Student: The target is a C2 domain-containing protein, with this sequence: MTSITTTRPADATFVVYDEPRWETQATVWTGIPGAKVPLNLGGDTAVYRAIFVATFSAEALAEGTNGLGCATVFFGNTAAEPVSDNHRYVTTRSNPEWSSHTFVRTIKFDTAFDLRDVTAEVRVKVVGADTKLGIQNWVLKVERFNY

The starting minibinder is: HHGGGELKLLIFKREVYFNAKEYRPEAVAEEIIEEIAEEIAREIRESGYRIVYSNVADYRIEPVKKLKGGIYLYLLIDWIVAIVPKA

Computed backbone of the complex, before any changes:
Amino acid sequence: MTSITTTRPADATFVVYDEPRWETQATVWTGIPGAKVPLNLGGDTAVYRAIFVATFSAEALAEGTNGLGCATVFFGNTAAEPVSDNHRYVTTRSNPEWSSHTFVRTIKFDTAFDLRDVTAEVRVKVVGADTKLGIQNWVLKVERFNY
Amino acid sequence: HHGGGELKLLIFKREVYFNAKEYRPEAVAEEIIEEIAEEIAREIRESGYRIVYSNVADYRIEPVKKLKGGIYLYLLIDWIVAIVPKA
């Protein structure tokens, strides 16, 4: 007899999204308006131990001479893992086009944790001269796995 | 919910040199990523752990050179795996 092991479902899941184009030229991490989830949104105020997994999908357009945008998720003031520049919004053609991008970031809390004081927030920044990053039609999903 | 063991959160980096041949680099990269996912799942299952979460965090493709036999590229992957011991 063959058994199939499945992953377990998240203990909480939250989704926020918005449609309008938003743009930035900020060279420091800047929050995308509305792309945030208070961790107590589901009514729980604390957890013993958990990981959080944030998935962000968006249409993005990087414009400029070396059009490069970077994105990640912060939990409070902590950048979630991996801390990596692999997720980039780049100009790949002579006429830049909107394209869809998805990335995932995670953070682990291995002691009792108060959910009321921390918000998961997508932040972006631009790199390079004359770079402008546009974001639209985005979805942020945050999943909690108690352990 | 499990009260058994500590969760291990693992962030893997993988670098794969590959030839796209006549295909789109992104399509070949997606196949490679699927193969890595299956390998990770098998290794974890055999090691006495259960997967809480496993997915690509992100990836990018860097060109290396063009040859008669195709386009050679590096695939750079960050992978998130969260596991707990089996009960």

Tutor: Every structure and binding outcome here comes from prediction, and none has been measured.

Student: What happens with Ala37 to Val in the binder's helix, together with Trp79 to Tyr in its third strand?

Tutor: Neither original residue has a steady hold on the target. Predicted binding is greatly reduced, and the design finds no reliable placement. The contacts don't explain this, and neither swap can be blamed alone.

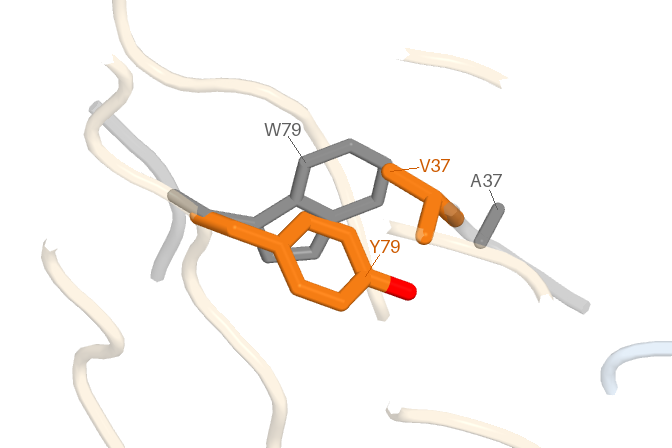
Ala37 to Val and Trp79 to Tyr, with old side chains gray, new ones orange, and no target residues (otherwise blue) near enough to draw. These views use one predicted model apiece and draw its polar contacts as dashes; the text goes by what most predictions agree on, which may be fewer bonds.

Student: And Asp78 to Val, also in the third strand?

Tutor: Asp78 lies against target Pro82 and hydrogen-bonds to target Ser84 and Asn86. The swap is expected to enhance affinity greatly, and this becomes the running best. Val78 makes no lasting contact, but the binder shifts: its Leu7 reaches target Phe145 and its Leu9 reaches target Ile51 and Ile107, while some packing elsewhere is lost. Releasing the aspartate's polar bonds may allow a better hydrophobic fit.

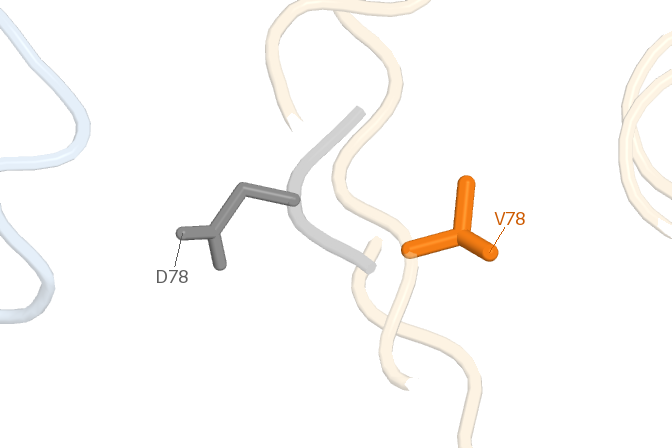
Asp78 to Val, with the old binder overlaid on the new pose and no target residues in range.

Student: With Val78 carried forward, how about His2 to Tyr and Val81 to Met?

Tutor: His2, in the opening loop, rests on target Tyr147, and Val81, in the third strand, on target Thr106. Predicted binding is essentially unchanged. Both replacements keep those partners, so they probably do much the same job.

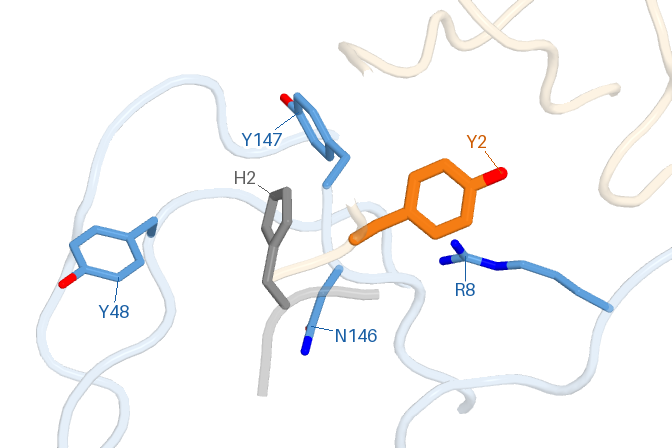
His2 to Tyr, near target Arg8, Asn146 and Tyr147.

Student: What about Trp79 to Phe?

Tutor: In the shifted pose, Trp79 leans against target Pro82 and Asp85. The modelled interface deteriorates sharply, leaving no trustworthy pose. The earlier tyrosine design also fared badly, so tryptophan's larger ring may be needed to cover the target or support the binder's fold.

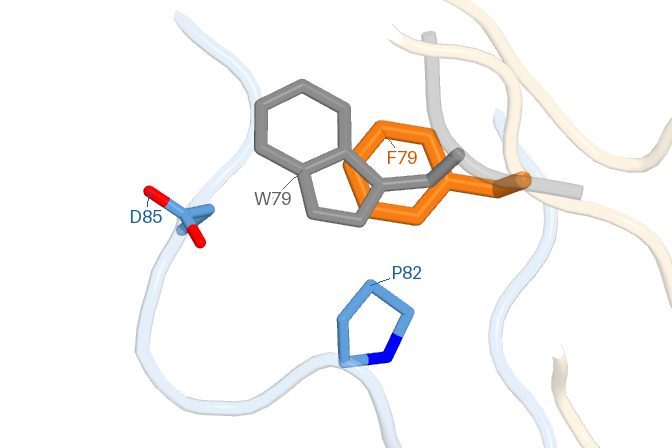
Trp79 to Phe, overlaid on the earlier pose beside target Pro82 and Asp85.

Student: Ala57 to Leu with Glu62 to Asp, both in the second strand?

Tutor: Ala57 touches target Val104 and forms a backbone hydrogen bond with it, while Glu62 only grazes target Arg88. This design underperforms in silico. Leu57 adds contact with target Pro82, Arg105 and Thr106, and Asp62 forms a salt bridge with target Arg88, but binder Leu9 loses target Ile107. Leucine may crowd the paired strands, though its effect isn't isolated.

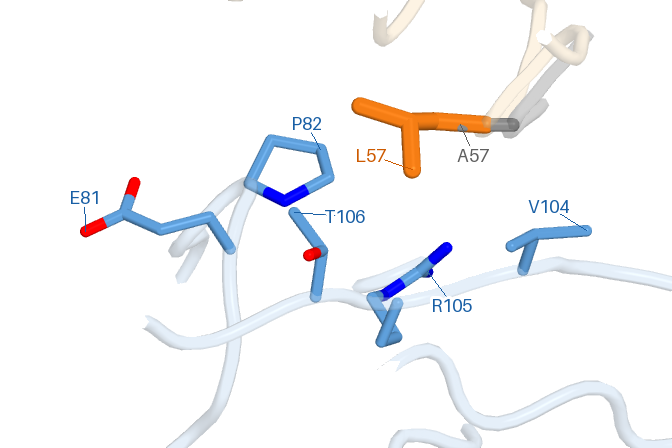
Ala57 to Leu, among target Pro82, Val104, Arg105 and Thr106.

Student: What does Tyr53 to Asp do?

Tutor: Binder Tyr53, in the second strand, nestles against target Val53 and Phe145. Predicted binding falls steeply, and no dependable pose emerges. A charged carboxylate likely pays heavily for giving up water on this hydrophobic patch.

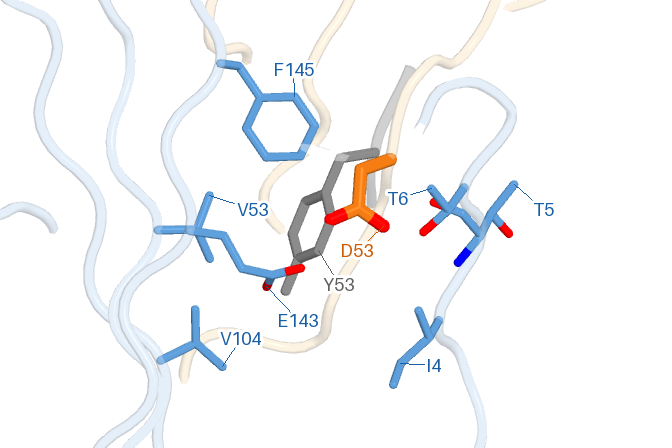
Tyr53 to Asp, overlaid on the earlier pose near target Val53, Glu143 and Phe145.

Student: And Ile33 to Met with Asn55 to Leu?

Tutor: Ile33, in the helix, has no regular target partner; Asn55, in the second strand, meets target Met1 and Ile4. The pair is expected to reduce affinity greatly. Met33 stays clear of the target, Leu55 turns to target Val104, and the binder's Leu7 and Leu9 lose target Phe145 and Ile107. Either swap might have disturbed the fit.

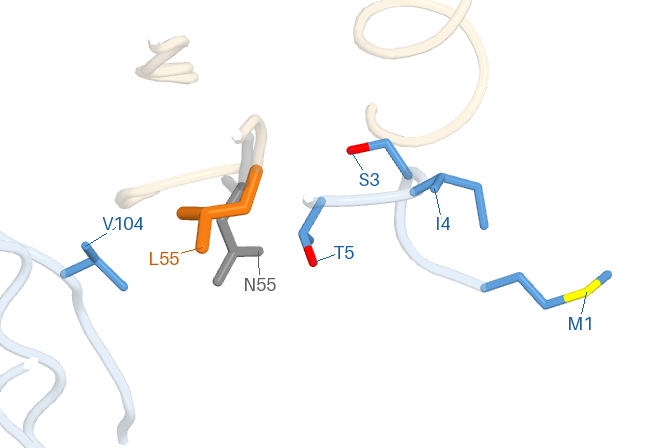
Asn55 to Leu, with target Met1, Ile4 and Val104.

Student: How does Tyr53 to Val fare?

Tutor: This again replaces the ring against target Val53 and Phe145. The design performs about as well in silico as the running best. The new valine keeps target Phe145, and binder Ser54 and Asn55 gain hydrogen bonds to the target's N-terminal loop, perhaps offsetting packing lost elsewhere. Given the aspartate result, hydrophobic character seems more important here than a ring.

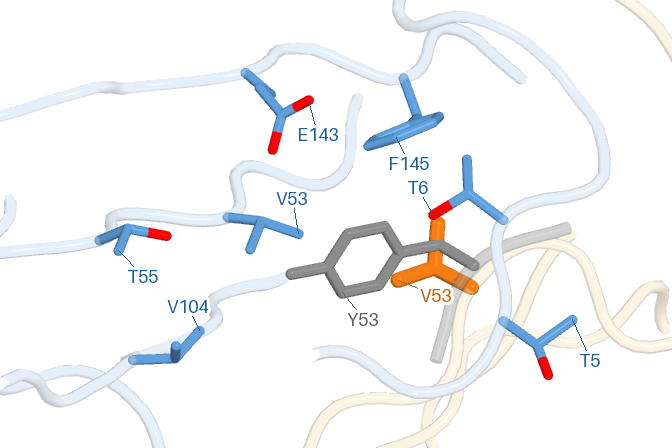
Tyr53 to Val, near target Val53, Thr55 and Phe145.

Student: What about Leu7 to Phe and Ile11 to Arg?

Tutor: Leu7, in the opening loop, touches target Phe145 and Tyr147 and has a backbone hydrogen bond to target Lys108. Ile11, in the first strand, touches target Glu81. The modelled interface deteriorates badly. Phe7 spreads onto target Arg8 and Asn146 but loses the backbone bond, and Arg11 forms a salt bridge with target Glu81. Binder Leu9 and Asp58 lose target Ile107 and His87, so the local gains may come at the expense of overall seating.

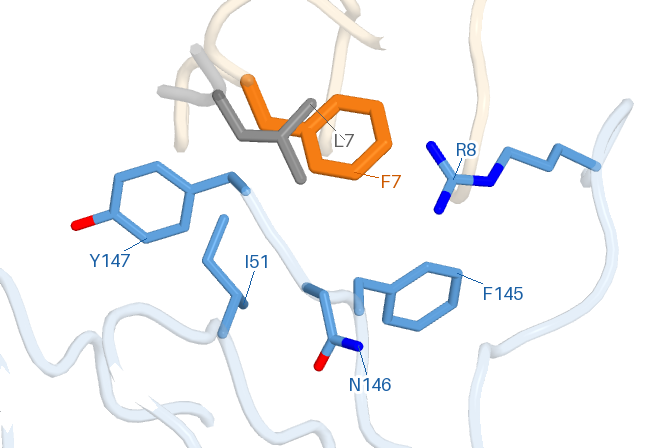
Leu7 to Phe, near target Arg8, Phe145, Asn146 and Tyr147.

Student: Glu30 to Gln together with Ala57 to Arg?

Tutor: Glu30, in the helix, makes no steady contact, and Ala57 pairs with target Val104. Predicted binding is much reduced, with no credible pose. As with leucine, bulk at binder position 57 is a plausible culprit, but both designs carry a second swap.

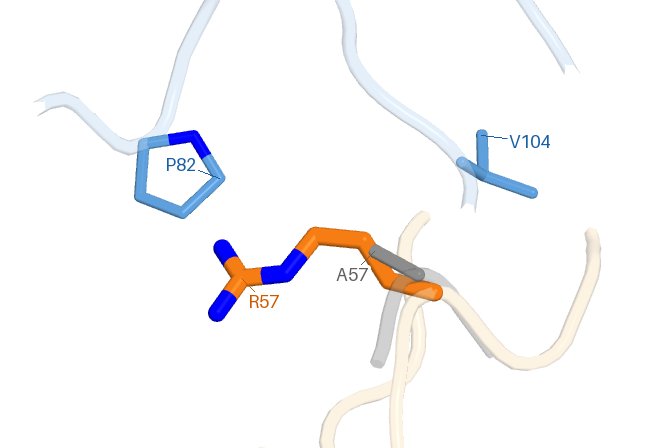
Ala57 to Arg, beside target Pro82 and Val104.

Student: And Arg45 to Lys with Val52 to Met?

Tutor: Arg45, in the helix, brushes target Thr5. Val52, in the second strand, pairs its backbone with target Thr7 and touches target Arg8 and Phe145. Expected affinity hardly moves. Lys45 has no stable contact, and Met52 loses target Phe145 but keeps the rest. The backbone pairing may be what counts, although a new salt bridge from binder Lys13 to target Asp85 could be compensating.

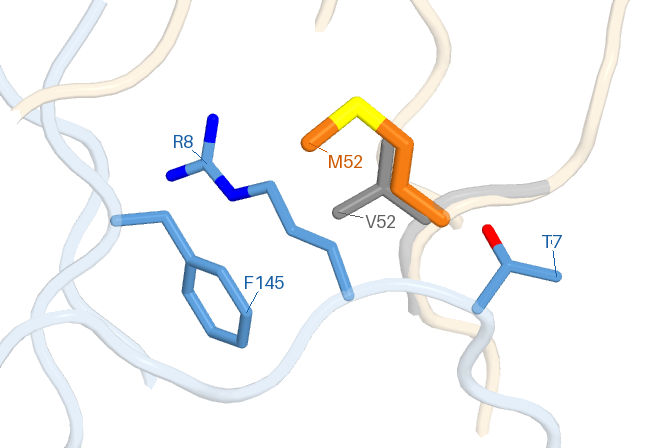
Val52 to Met, with target Thr7, Arg8 and Phe145.

Student: What comes of Leu7 to Asn and Trp79 to Arg?

Tutor: Leu7 lies against target Phe145 and Tyr147, and Trp79 against target Pro82 and Asp85. This design underperforms in silico by a wide margin. Asn7 keeps the backbone bond to target Lys108 but loses target Phe145, while Arg79 sits near the target's similarly charged Arg105. Lost hydrophobic contact and repulsion could both contribute.

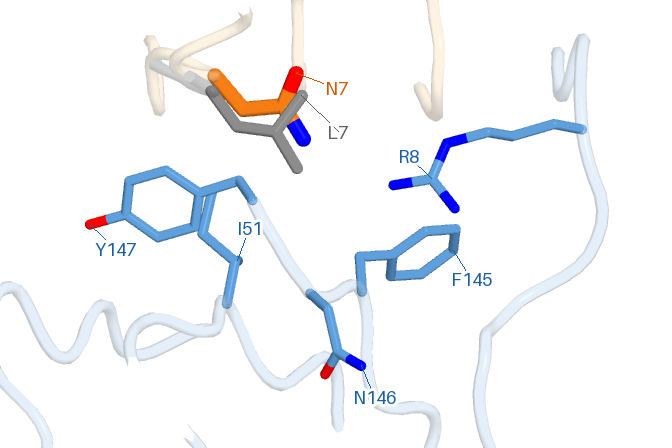
Leu7 to Asn, near target Ile51, Phe145 and Tyr147.

Student: How about Arg60 to Ala?

Tutor: Arg60, in the second strand, forms a salt bridge with target Asp85 and lies along target Arg88 despite their like charges. The swap is expected to reduce affinity drastically, and the binder has no convincing placement. Alanine supplies neither the charge nor the reach, which probably outweigh that repulsion.

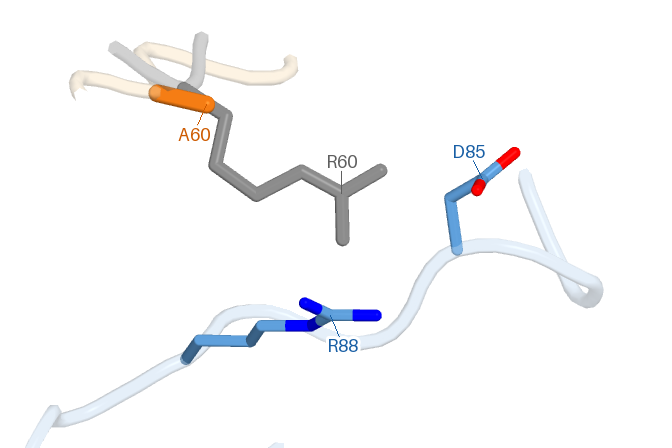
Arg60 to Ala, overlaid on the earlier pose beside target Asp85 and Arg88.

Student: And Arg60 to Trp, with Gly3 to Gln?

Tutor: Arg60 has those same partners, and Gly3, in the opening loop, skims target Arg8, Asp11 and Asn146. Predicted binding drops sharply, again without a reliable pose. This suggests bulk cannot replace the salt bridge, though Gln3 may share the blame.

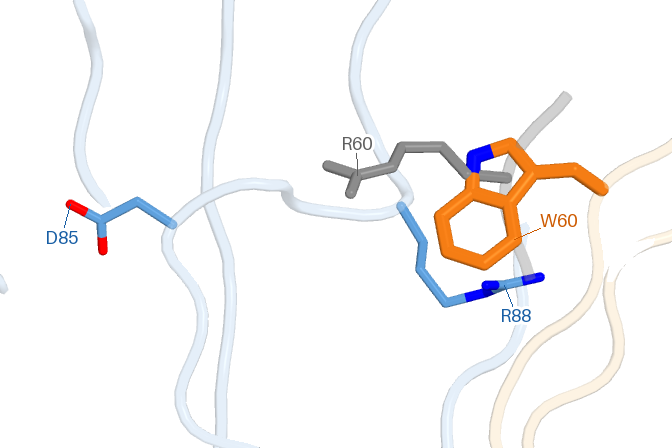
Arg60 to Trp, beside target Asp85 and Arg88.

Student: What does Asp58 to Thr do?

Tutor: Asp58, in the second strand, rests against and hydrogen-bonds to target His87, and forms a salt bridge with target Arg105. The modelled interface deteriorates. Thr58 keeps the hydrogen bond but loses the packing and the salt bridge, so the negative charge likely matters.

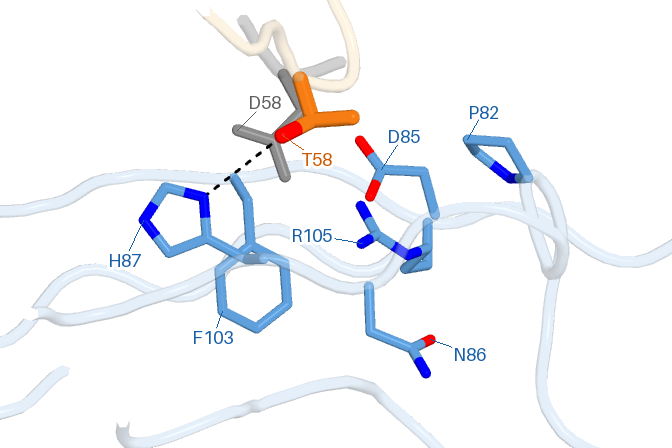
Asp58 to Thr, near target Asn86, His87 and Arg105.

Student: Ala37 to Gly?

Tutor: Ala37 has no persistent contact with the target. Predicted binding stays about level. Gly37 has none either, so the interface apparently doesn't depend on that methyl group.

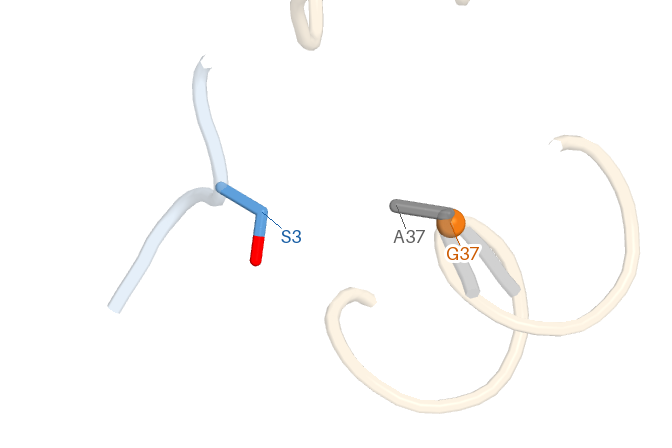
Ala37 to Gly, near target Ser3.

Student: Gly5 to Ala with Glu62 to Gly?

Tutor: Gly5, in the opening loop, just reaches target Tyr147, and Glu62 just reaches target Arg88. The design holds roughly even in silico. Ala5 keeps its faint contact and Gly62 has no steady one, suggesting both positions are peripheral.

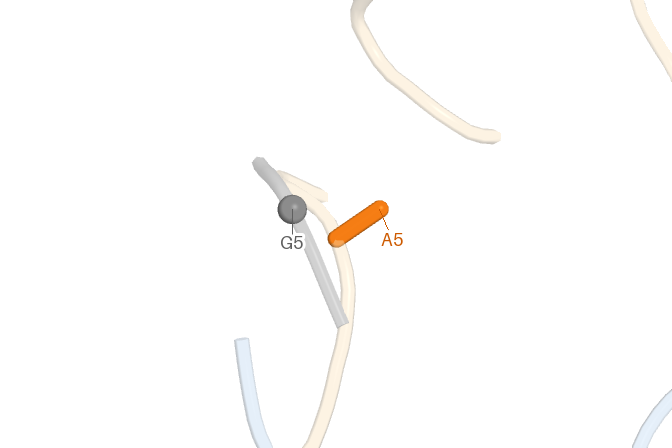
Gly5 to Ala, with no target residues close enough to draw.

Student: What about Ala37 to Val with Pro85 to Glu?

Tutor: Neither Ala37 nor Pro85, in the binder's third strand, steadily touches the target. Predicted binding is improved, making this the running best. Val37 now meets target Ile4, while Glu85 has no regular partner. The hydrophobic contact may help, but so might replacing a proline in a strand. The result also points to Tyr79 as the first design's problem, although that design still had Asp78.

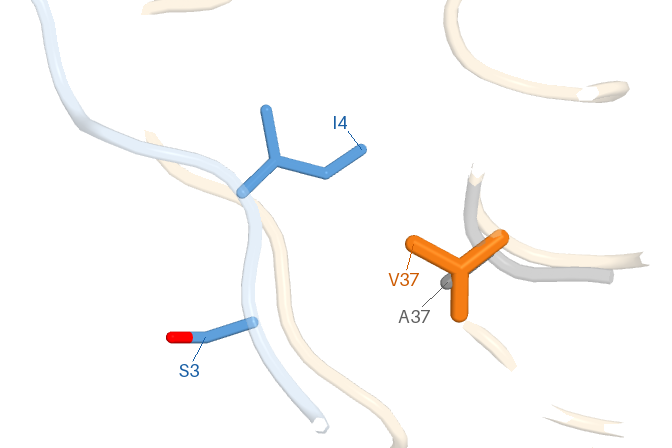
Ala37 to Val, beside target Ser3 and Ile4.

Student: Keeping those swaps, what about Tyr53 to His and Asp58 to Ala?

Tutor: Binder Tyr53 covers target Val53 and Phe145, and Asp58 holds target His87 and Arg105. The modelled interface deteriorates severely. His53 keeps both partners and hydrogen-bonds to target Thr6, but Ala58 merely grazes target Arg105, and binder Arg60 loses its salt bridge to target Asp85. The lost charge pairs are a likely cause, though histidine's polarity may also cost something.

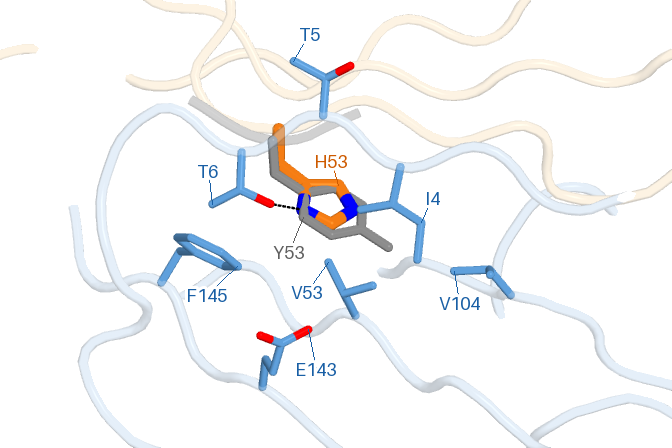
Tyr53 to His, near target Thr6, Val53 and Phe145.

Student: Which design comes out best overall?

Tutor: The one carrying Asp78 to Val, Ala37 to Val and Pro85 to Glu. It far outperforms the start in silico, with a confidently predicted interface. Its sequence is: HHGGGELKLLIFKREVYFNAKEYRPEAVAEEIIEEIVEEIAREIRESGYRIVYSNVADYRIEPVKKLKGGIYLYLLIVWIVAIVEKA

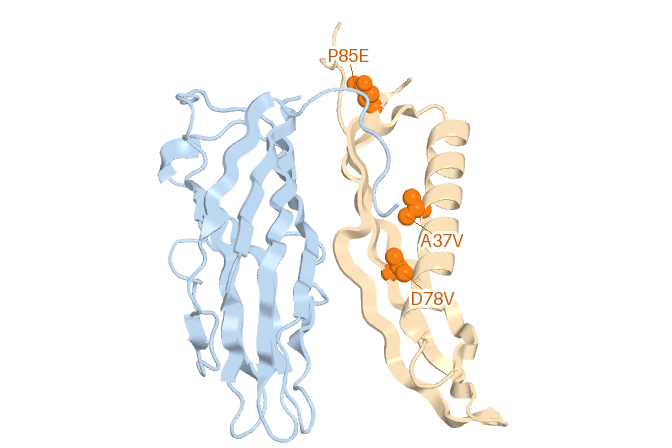
The final complex, with the target pale blue, the binder pale orange and side chains that differ from the start as orange spheres.

Student: So what does this target want from a binder?

Tutor: The predictions favor a strand that pairs with the target's backbone, through binder Val52 at target Thr7 and binder Ala57 at target Val104, with position 57 probably best kept small. They favor hydrophobic side chains over the target's Ile51, Val53, Ile107 and Phe145, supplied by the binder's Leu7, Leu9, Ile83 and a tyrosine or valine at 53. Binder Val37 against target Ile4 may add to this.

On the polar side, they favor binder Asp58 facing target His87 and Arg105, and binder Arg60 facing target Asp85. Nearby, they prefer tryptophan at binder position 79, over target Pro82, and valine to aspartate at 78.

They argue against a negative charge at binder position 53, a smaller ring at 79, and removing the charge at 58 or 60. Extra contacts alone don't ensure better predicted binding, especially when binder Leu7 and Leu9 lose their footing in exchange.